# Shaping an antibody Fv to a Nocardia phosphopantetheine-binding protein

The surface this antibody Fv covers is a patch of helices and adjoining loops on its target, a phosphopantetheine-binding protein from Nocardia. It offers charged side chains, nonpolar spots and exposed backbone where helices end.

Target sequence: MTSSIEEQIGRIIAGLAPKADISIEPNSRLVEDLGFNSLILLELAIALEAEFSLPDLDPSAAAQIVTVADVIELTVGRLPAAESEPV

Starting Fv: VH: QVQLKESGPGILQPSQTLSLTCSFSGFSSSTLGGGASWIRQPSGKGLEWLAHIMASDDKLYNPSLKSRLKISKDTSNNQVFLKITSVDTADTATYYCVQEWFAYWGQGTSVTVSS VL: DIVLTQSPGSLAVSLGQRATISCRASESLLIKRYNLLHWYQQKPGQPPKLLIYRASNRYSGIPDRFSGSGSRTDFTLTINPVEADDVATYYCQQNYKLPYTFGAGTKLEIK

Modelled complex:
């Protein structure tokens, strides 16, 4: 991973991955390669929201997430974070 | 509404430690403790990024200044802090805290290191 | 460090005309389809204000006379038509790689 945003997302994913010694690459698959289950995927969504101030992900966008690269693209494409909702 | 406010000493002498505080409000509870950065700007000059603290408490520093910088936070009080050790006149600047990937900026706090 | 070279350093433009500001990065800022290059406006005594994010997207509340273009290393901010309220310094900024860096700024004046 070459960029700061990729590295920051990689740190988040590494902190959630069940296996601490697995190399995390852009093509790594969250479920098959990194051992994510549905609880850990929820924790990832929460962690990304906390770090990048992203709105809650809708289920259809989340269903398209397979690899670390998919997480990176989703996150980068929503920065800067959504503005506050009108009253 | 989102607000960030910096506070600092105003004036220091060389060799002292500069301590800055950023207080923020108006974020939803889900965005409390989100990542924050410090950026400085000498009068009439360009902008320099100093440090970032992640929601996870991981810290990232400008390598040219890393030995003198410490960033930290107090999530329960919605505050982010920056310390710069061994200041000199080159550290004279307006200091900004920023959040949400540089969309929200504080008004800045002026710091002068007088010789 | 990624160097962002802005040109010109200053420009004077008549009201109603077009202003064009260039930013060139020392390496590509592209992650997949997104360029991590952003434009800010700064008026004296105020913090920078985000205008354009990811090269070409206007931030909320920014008038459509501000537009951004470019990719990889070459980026342009266009203000058309220029209005009196646009007198400010404009900065490009990259958050692709640490340390995050800014261009030196372009001062826009009305002639």
């Amino acid at each position: 991973m070459t960029s700061s945003i990729e590295e920051q997302i990689g740190r988040i994913i590494a902190g959630l991955a069940p296996k601490a010694d697995i190399s995390i690459e852009p093509n790594s698959r969250l479920v098959e390669d990194l051992g994510f289950n549905s609880l850990i995927l929820l924790e990832l969504a929460i962690a990304l929201e906390a770090e990048f101030s992203l709105p809650d992900l809708d289920p259809s966008a989340a269903a398209q997430i397979v690899t670390v690269a998919d997480v990176i693209e989703l996150t980068v494409g929503r920065l800067p974070a959504a503005e506050s909702e009108p009253v | 509404q989102v607000q960030l406010k910096e506070s600092g000493p105003g004036i220091l002498q060389p060799s002292q430690t500069l301590s800055l505080t950023c207080s923020f409000s108006g974020f939803s509870s889900s965005t409390l403790g989100g990542g924050a950065s410090w950026i400085r700007q000498p009068s009439g000059k360009g902008l320099e990024w100093l440090a970032h603290i992640m929601a996870s408490d991981d810290k990232l520093y400008n390598p040219s200044l890393k030995s003198r910088l410490k960033i930290s936070k107090d999530t329960s009080n919605n505050q982010v802090f920056l310390k710069i050790t061994s200041v000199d006149t080159a550290d004279t600047a307006t200091y900004y805290c920023v959040q949400e990937w540089f969309a929200y900026w504080g008004q800045g706090t002026s710091v002068t290191v007088s010789s | 460090d990624i160097v962002l070279t802005q040109s010109p350093g200053s420009l004077a433009v008549s009201l109603g005309q077009r202003a064009t500001i260039s930013c060139r990065a020392s390496e590509s800022l592209l992650i997949k389809r997104y360029n991590l290059l952003h434009w800010y406006q700064q008026k004296p005594g105020q913090p920078p204000k985000l205008l354009i994010y990811r090269a070409s997207n206007r931030y909320s509340g920014i008038p459509d006379r501000f537009s951004g273009s470019g990719s990889r290393t070459d980026f342009t901010l266009t203000i058309n038509p220029v209005e009196a309220d646009d007198v400010a310094t404009y900065y490009c900024q990259q958050n692709y790689k640490l340390p995050y860096t800014f261009g030196a700024g372009t001062k826009l004046e009305i002639k």

At the outset, VH meets the target around Arg11, Glu51 and Ser53, while VL covers the N-terminus and the stretch from Glu73 to Glu83. Binder residues always carry VH or VL; all others belong to the target. Numbering runs sequentially along each chain.

Every structure and outcome here is computed from a predicted interface rather than measured. Each design is built on, and compared with, the best so far, called the current lead.

## 1. VH D58I

VH D58I, in CDR-H2, yields a binder predicted to grip the target less firmly than the starting Fv. The aspartate forms a salt bridge with Arg11, and with isoleucine the model finds no reliable binding position. Losing the charge pair is a plausible cause. The starting Fv remains the current lead.

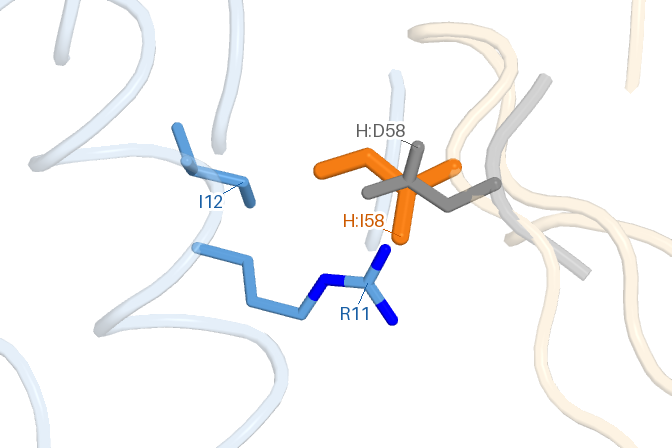
VH D58I beside Arg11 and Ile12, with the old side chain gray, the new one orange and target residues blue. Dashes in these pictures mark polar contacts in a single prediction; the discussion ignores those that don't recur across predictions.

## 2. VH G35N

Within CDR-H1, VH G35N increases predicted affinity. Glycine only grazes Ala50 and Glu51, whereas asparagine hydrogen-bonds to the backbone of both and rests against Glu51. Its amide probably suits the backbone groups left available at this helix end. The edit is carried forward.

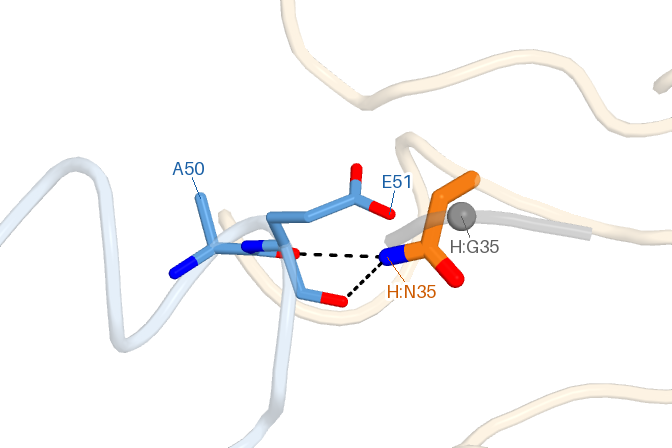
VH G35N with target Ala50 and Glu51.

## 3. VH A55G

Once VH A55G is made in CDR-H2, the binder is expected to hold the target more loosely than the current lead does. Alanine contacts Ala50 and Glu51, and its backbone hydrogen-bonds to Glu51. The glycine variant cannot be placed with confidence, so the role of the missing methyl group is unclear.

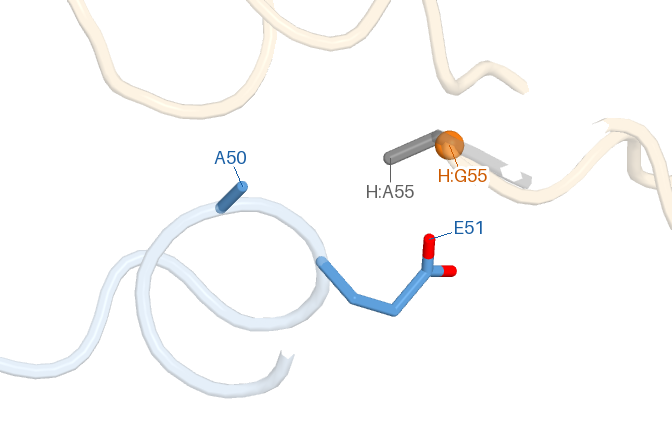
VH A55G near target Ala50 and Glu51.

## 4. VH E100Y and VL R54Y

Modelled binding deteriorates sharply after VH E100Y in CDR-H3 and VL R54Y in CDR-L2. In the current lead, VH Glu100 hydrogen-bonds to Ser53, and VL Arg54 to the backbone of Val76, Gly77 and Leu79. No dependable complex emerges with the tyrosines. Rigid rings may be unable to reproduce these bonds, but neither edit can be blamed individually.

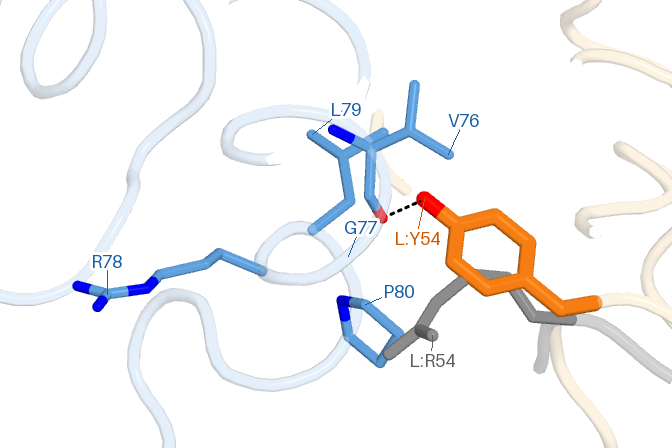
VL R54Y along the target stretch from Val76 to Pro80.

## 5. VL R33Y and VL Y34N

Judged against the current lead, VL R33Y with VL Y34N, both in CDR-L1, confers diminished predicted binding. VL Arg33 forms a salt bridge with Glu73, while VL Tyr34 lies against Val76 and Gly77. The variant, whose placement is uncertain, gives up the charge at one position and the ring at the other; either could matter.

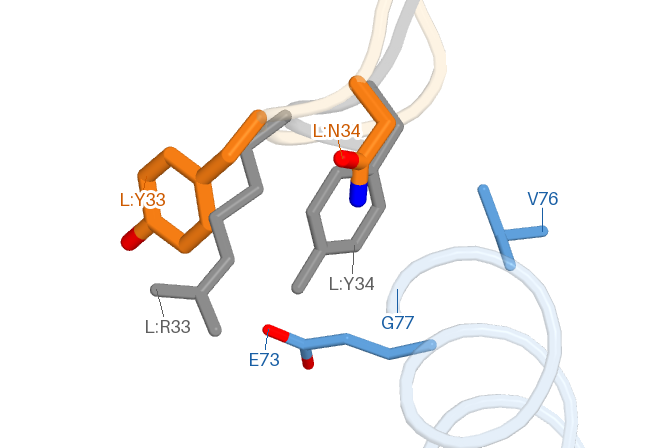
VL R33Y and VL Y34N with target Glu73, Val76 and Gly77.

## 6. VL Y34S

Predicted affinity for the VL Y34S variant goes down steeply. The tyrosine covers Val76 and Gly77, and with serine no convincing bound arrangement is found. Having no side chain, Gly77 leaves a flat spot on the helix, which a broad ring can probably cover far better than a small polar group.

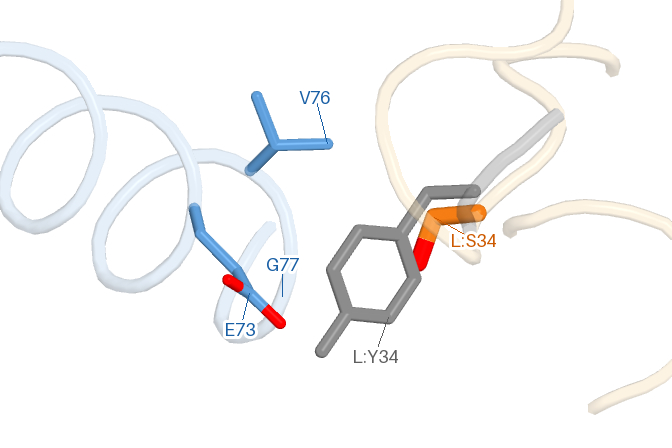
VL Y34S laid onto the earlier design's pose, beside target Glu73, Val76 and Gly77.

## 7. VL K32L

VL K32L, in CDR-L1, yields a binder predicted to grip more firmly than the current lead. Lysine leans on Glu73 without forming a salt bridge. Leucine touches both Ile72 and Glu73, and VL Tyr34 now reaches Glu73 too. The likely gain is a closer fit to the nonpolar surface around Ile72. This design becomes the current lead.

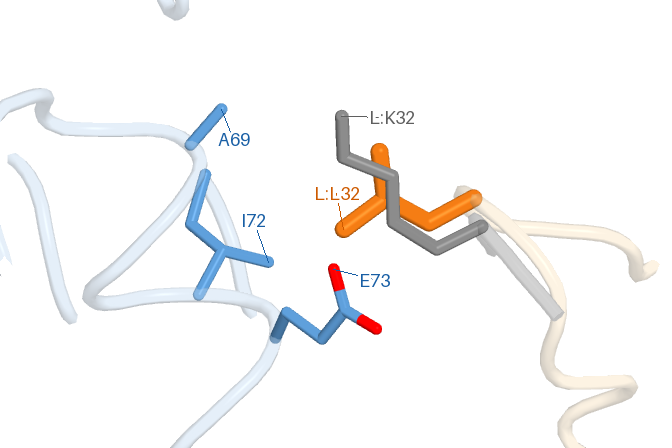
VL K32L facing target Ala69, Ile72 and Glu73.

## 8. VL R54T

Within CDR-L2, VL R54T greatly decreases computed affinity. Arginine hydrogen-bonds to the backbone of Val76, Gly77 and Leu79, and the threonine variant has no trustworthy docking position. A long, positive side chain with several donors suits the carbonyls at a helix end. Threonine is presumably too short to substitute.

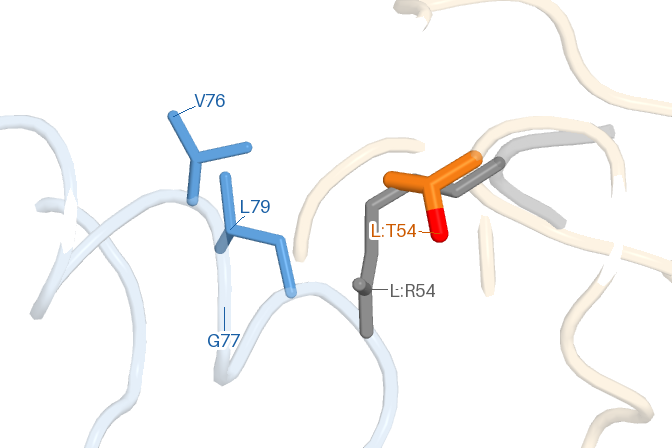
VL R54T with target Val76, Gly77 and Leu79.

## 9. VH D58A

With VH D58A in place, the binder is expected to grip far more loosely than the current lead. The aspartate only brushes Arg11 in this lead, yet the alanine variant cannot be positioned reliably. So faint a contact does not explain so large a loss, although both replacements tried here remove a negative charge near Arg11.

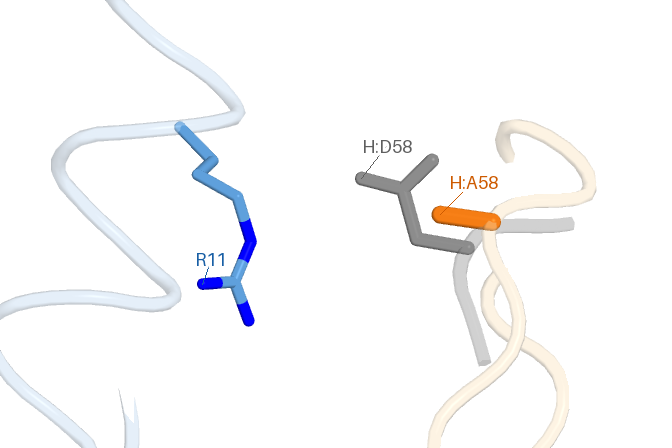
VH D58A opposite target Arg11.

## 10. VH H52T

Predicted binding remains comparable after VH H52T in CDR-H2. Histidine hydrogen-bonds to Glu51, while threonine makes no lasting target contact. VH Asn35 also loses its contacts with Glu51, and VH Met54 leaves Ile12. New hydrogen bonds from VH Ser56 to Glu51 and from VL Tyr96 to Thr2 may compensate. The current lead keeps histidine.

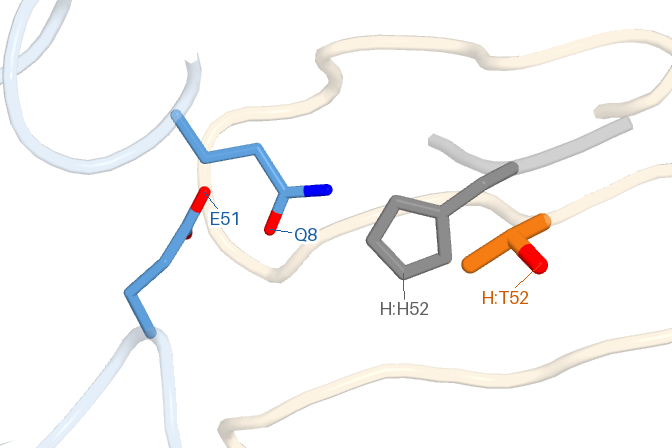
VH H52T near target Gln8 and Glu51.

## 11. VL Y34N and VL L36E

Against the current lead, VL Y34N with VL L36E, both in CDR-L1, confers much weaker modelled binding. VL Tyr34 covers Glu73, Val76 and Gly77, while VL Leu36 skims Ile5 and Val76. The variant's binding geometry is unresolved. Losing the ring fits design 6, but a charge beside nonpolar residues may also be costly.

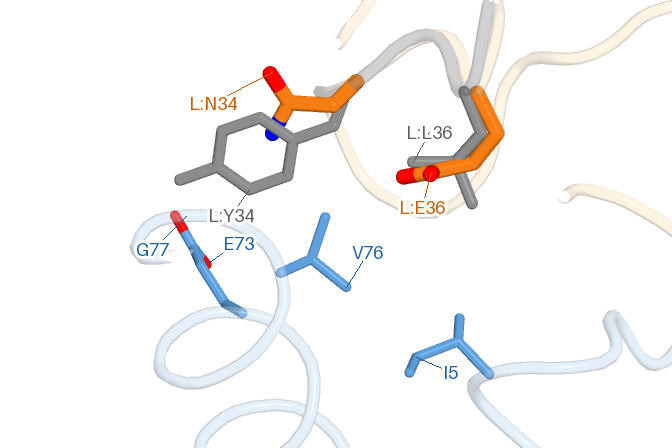
VL Y34N and VL L36E laid onto the earlier design's pose, with target Ile5, Glu73, Val76 and Gly77.

## 12. VL L32Y

Predicted affinity for the VL L32Y variant stays about the same. Tyrosine preserves leucine's contacts with Ile72 and Glu73 and adds Ala69. There appears to be room for a ring, but touching more residues brings no clear benefit, and leucine stays.

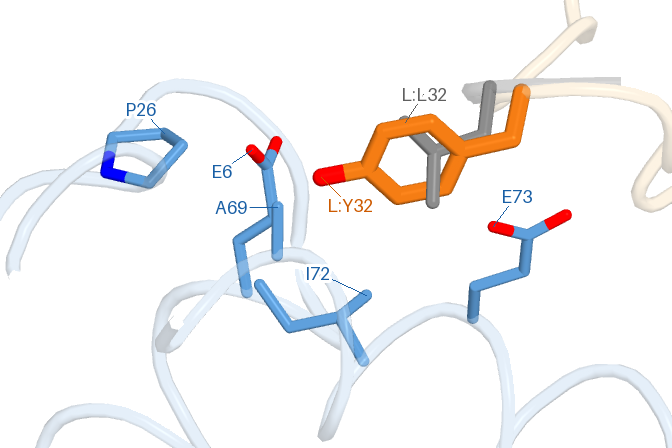
VL L32Y with target residues including Ala69, Ile72 and Glu73.

## 13. VH A55G and VH E100G

Together, VH A55G and VH E100G yield a binder predicted to grip far more firmly than the current lead. VH Gly55 gives up alanine's packing against Ala50 and Glu51 but hydrogen-bonds to Glu51, backbone to backbone. VH Gly100 exchanges glutamate's hydrogen bond to Ser53 for a backbone pairing with Ala81.

Nearby, the backbones of VH Thr31 and VH Asn35 gain hydrogen bonds to Ser53, and VH Asn35 shifts its packing from Glu51 to Phe52. VH His52 loses its bond to Glu51, and VH Met54 its contact with Ile12.

Small, flexible glycines may let the VH loops settle against the target's backbone. VH A55G alone is unfavorable in design 3 and VH E100G is untested alone, so the credit belongs to the pair. Both are carried forward.

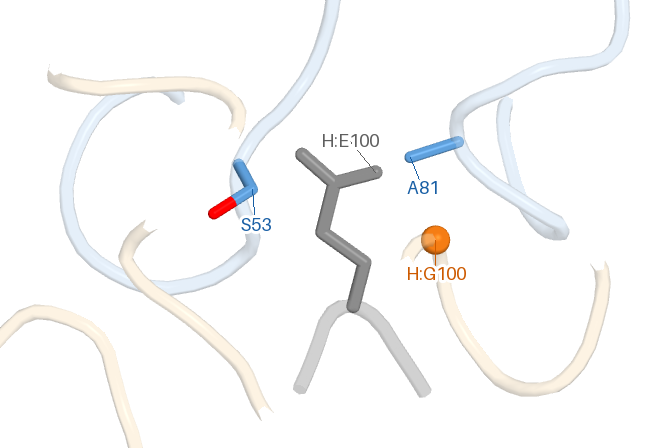
VH E100G with target Ser53 and Ala81.

## 14. VL L32F

Within CDR-L1, VL L32F decreases predicted affinity. Phenylalanine touches Ala69, Ile72 and Glu73, just as leucine now does. However, VL Ile31 trades Ser3 for Ile72, and VL Arg33 loses its packing against Glu73, suggesting a disturbed loop. Tyrosine is tolerated here in an earlier lead, so ring size alone is not a sufficient explanation.

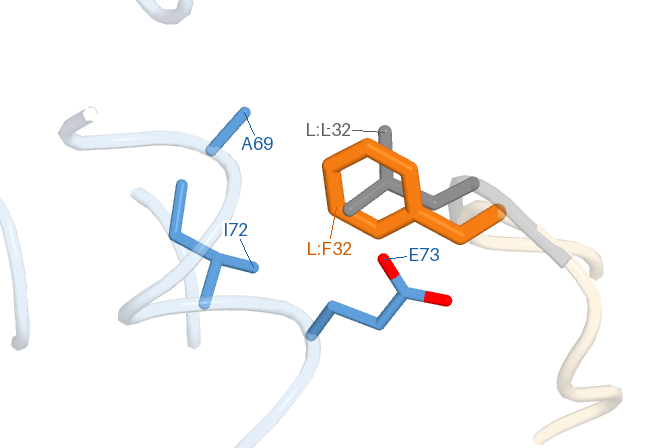
VL L32F facing target Ala69, Ile72 and Glu73.

## 15. VH L32H and VL I31R

Once VH L32H in CDR-H1 and VL I31R in CDR-L1 are made, the expected grip is much looser. VH Leu32 rests on Pro55, and VL Ile31 on Ser3, Glu6 and Val76. The model cannot settle on a complex for the variant. Both edits put polar groups at packing positions, and their effects cannot be separated.

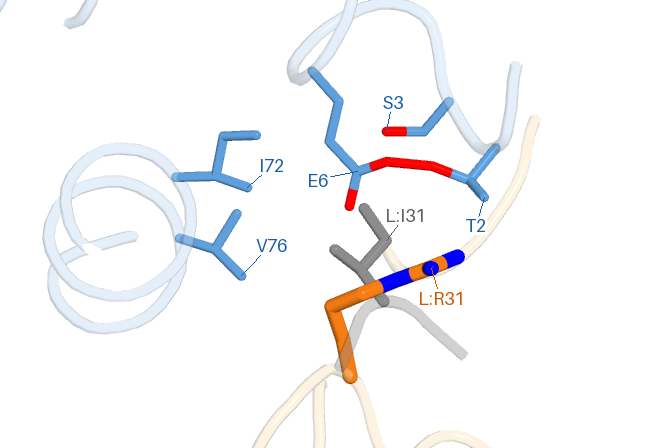
VL I31R among target Thr2, Ser3, Glu6, Ile72 and Val76.

## 16. VL L98F

Computed binding deteriorates after VL L98F in CDR-L3. Leucine and phenylalanine both make only glancing contact with Ser4, while elsewhere VL Ile31 loses Ser3. The added bulk gains no packing, but these contacts offer little explanation for the decline.

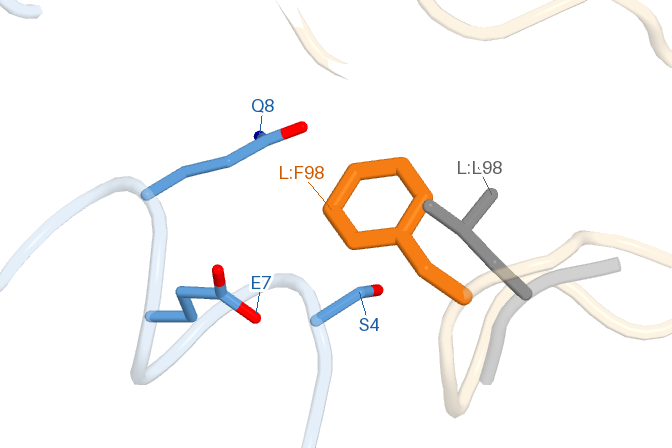
VL L98F near target Ser4, Glu7 and Gln8.

## 17. VH S28F and VL Y59I

Judged against the current lead, VH S28F in CDR-H1 with VL Y59I in CDR-L2 confers greatly diminished predicted binding. Both original residues meet the target's C-terminal tail, VH Ser28 at Val87 and VL Tyr59 at Ala82. The variant has no reliable placement. Crowding at the first site or lost ring packing at the second could be responsible.

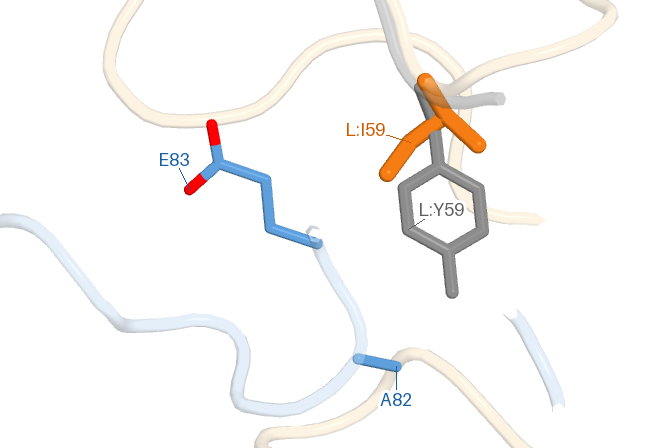
VL Y59I laid onto the earlier design's pose, beside target Ala82 and Glu83.

## 18. VL Y34T

Predicted affinity for the VL Y34T variant falls far below that of the current lead. Tyrosine spans Glu73, Val76 and Gly77, whereas threonine leaves the bound orientation in doubt. Like serine, it offers a hydroxyl without a ring, which suggests that tyrosine's reach and broad surface are what count.

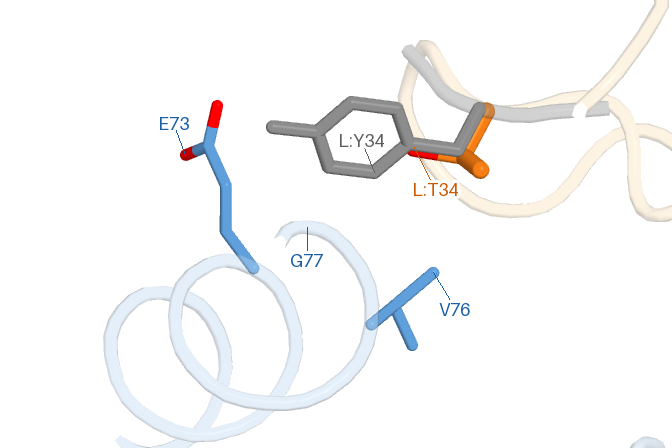
VL Y34T laid onto the earlier design's pose, with target Glu73, Val76 and Gly77.

## What this target wants from a binder

The best design overall is design 13, which carries VH G35N, VH A55G, VH E100G and VL K32L. Its interface is modelled with confidence, and its predicted binding is far stronger than that of the starting Fv.

Final Fv: VH: QVQLKESGPGILQPSQTLSLTCSFSGFSSSTLGGNASWIRQPSGKGLEWLAHIMGSDDKLYNPSLKSRLKISKDTSNNQVFLKITSVDTADTATYYCVQGWFAYWGQGTSVTVSS VL: DIVLTQSPGSLAVSLGQRATISCRASESLLILRYNLLHWYQQKPGQPPKLLIYRASNRYSGIPDRFSGSGSRTDFTLTINPVEADDVATYYCQQNYKLPYTFGAGTKLEIK

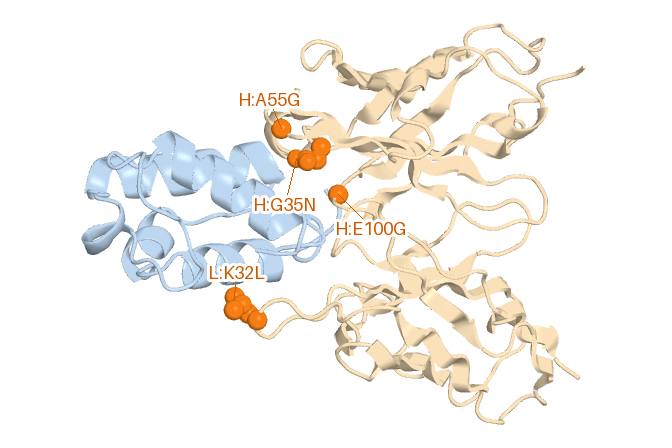
The whole final complex, with the target pale blue, the binder pale orange and side chains that differ from the start as orange spheres.

The predictions favor a binder that hydrogen-bonds to the target's backbone where helices give way to loops. Asparagine at VH 35 does this around Glu51, and arginine at VL 54 at Gly77 and Leu79. Glycines at VH 55 and VH 100, introduced together, pair with the backbone of Glu51 and Ala81.

Along the helix from Ala69 to Gly77, they favor tyrosine at VL 34 and leucine at VL 32, where tyrosine does about as well in an earlier lead. Aspartate is preferred at VH 58, opposite Arg11. The final model also retains the salt bridge from VL Arg33 to Glu73 and the packing of VH Trp101 against Phe52 and Leu79, though neither is tested alone.

The predictions argue against small polar residues at VL 34, a short side chain at VL 54, nonpolar replacements at VH 58, phenylalanine at VL 32 or VL 98, and glycine at VH 55 on its own.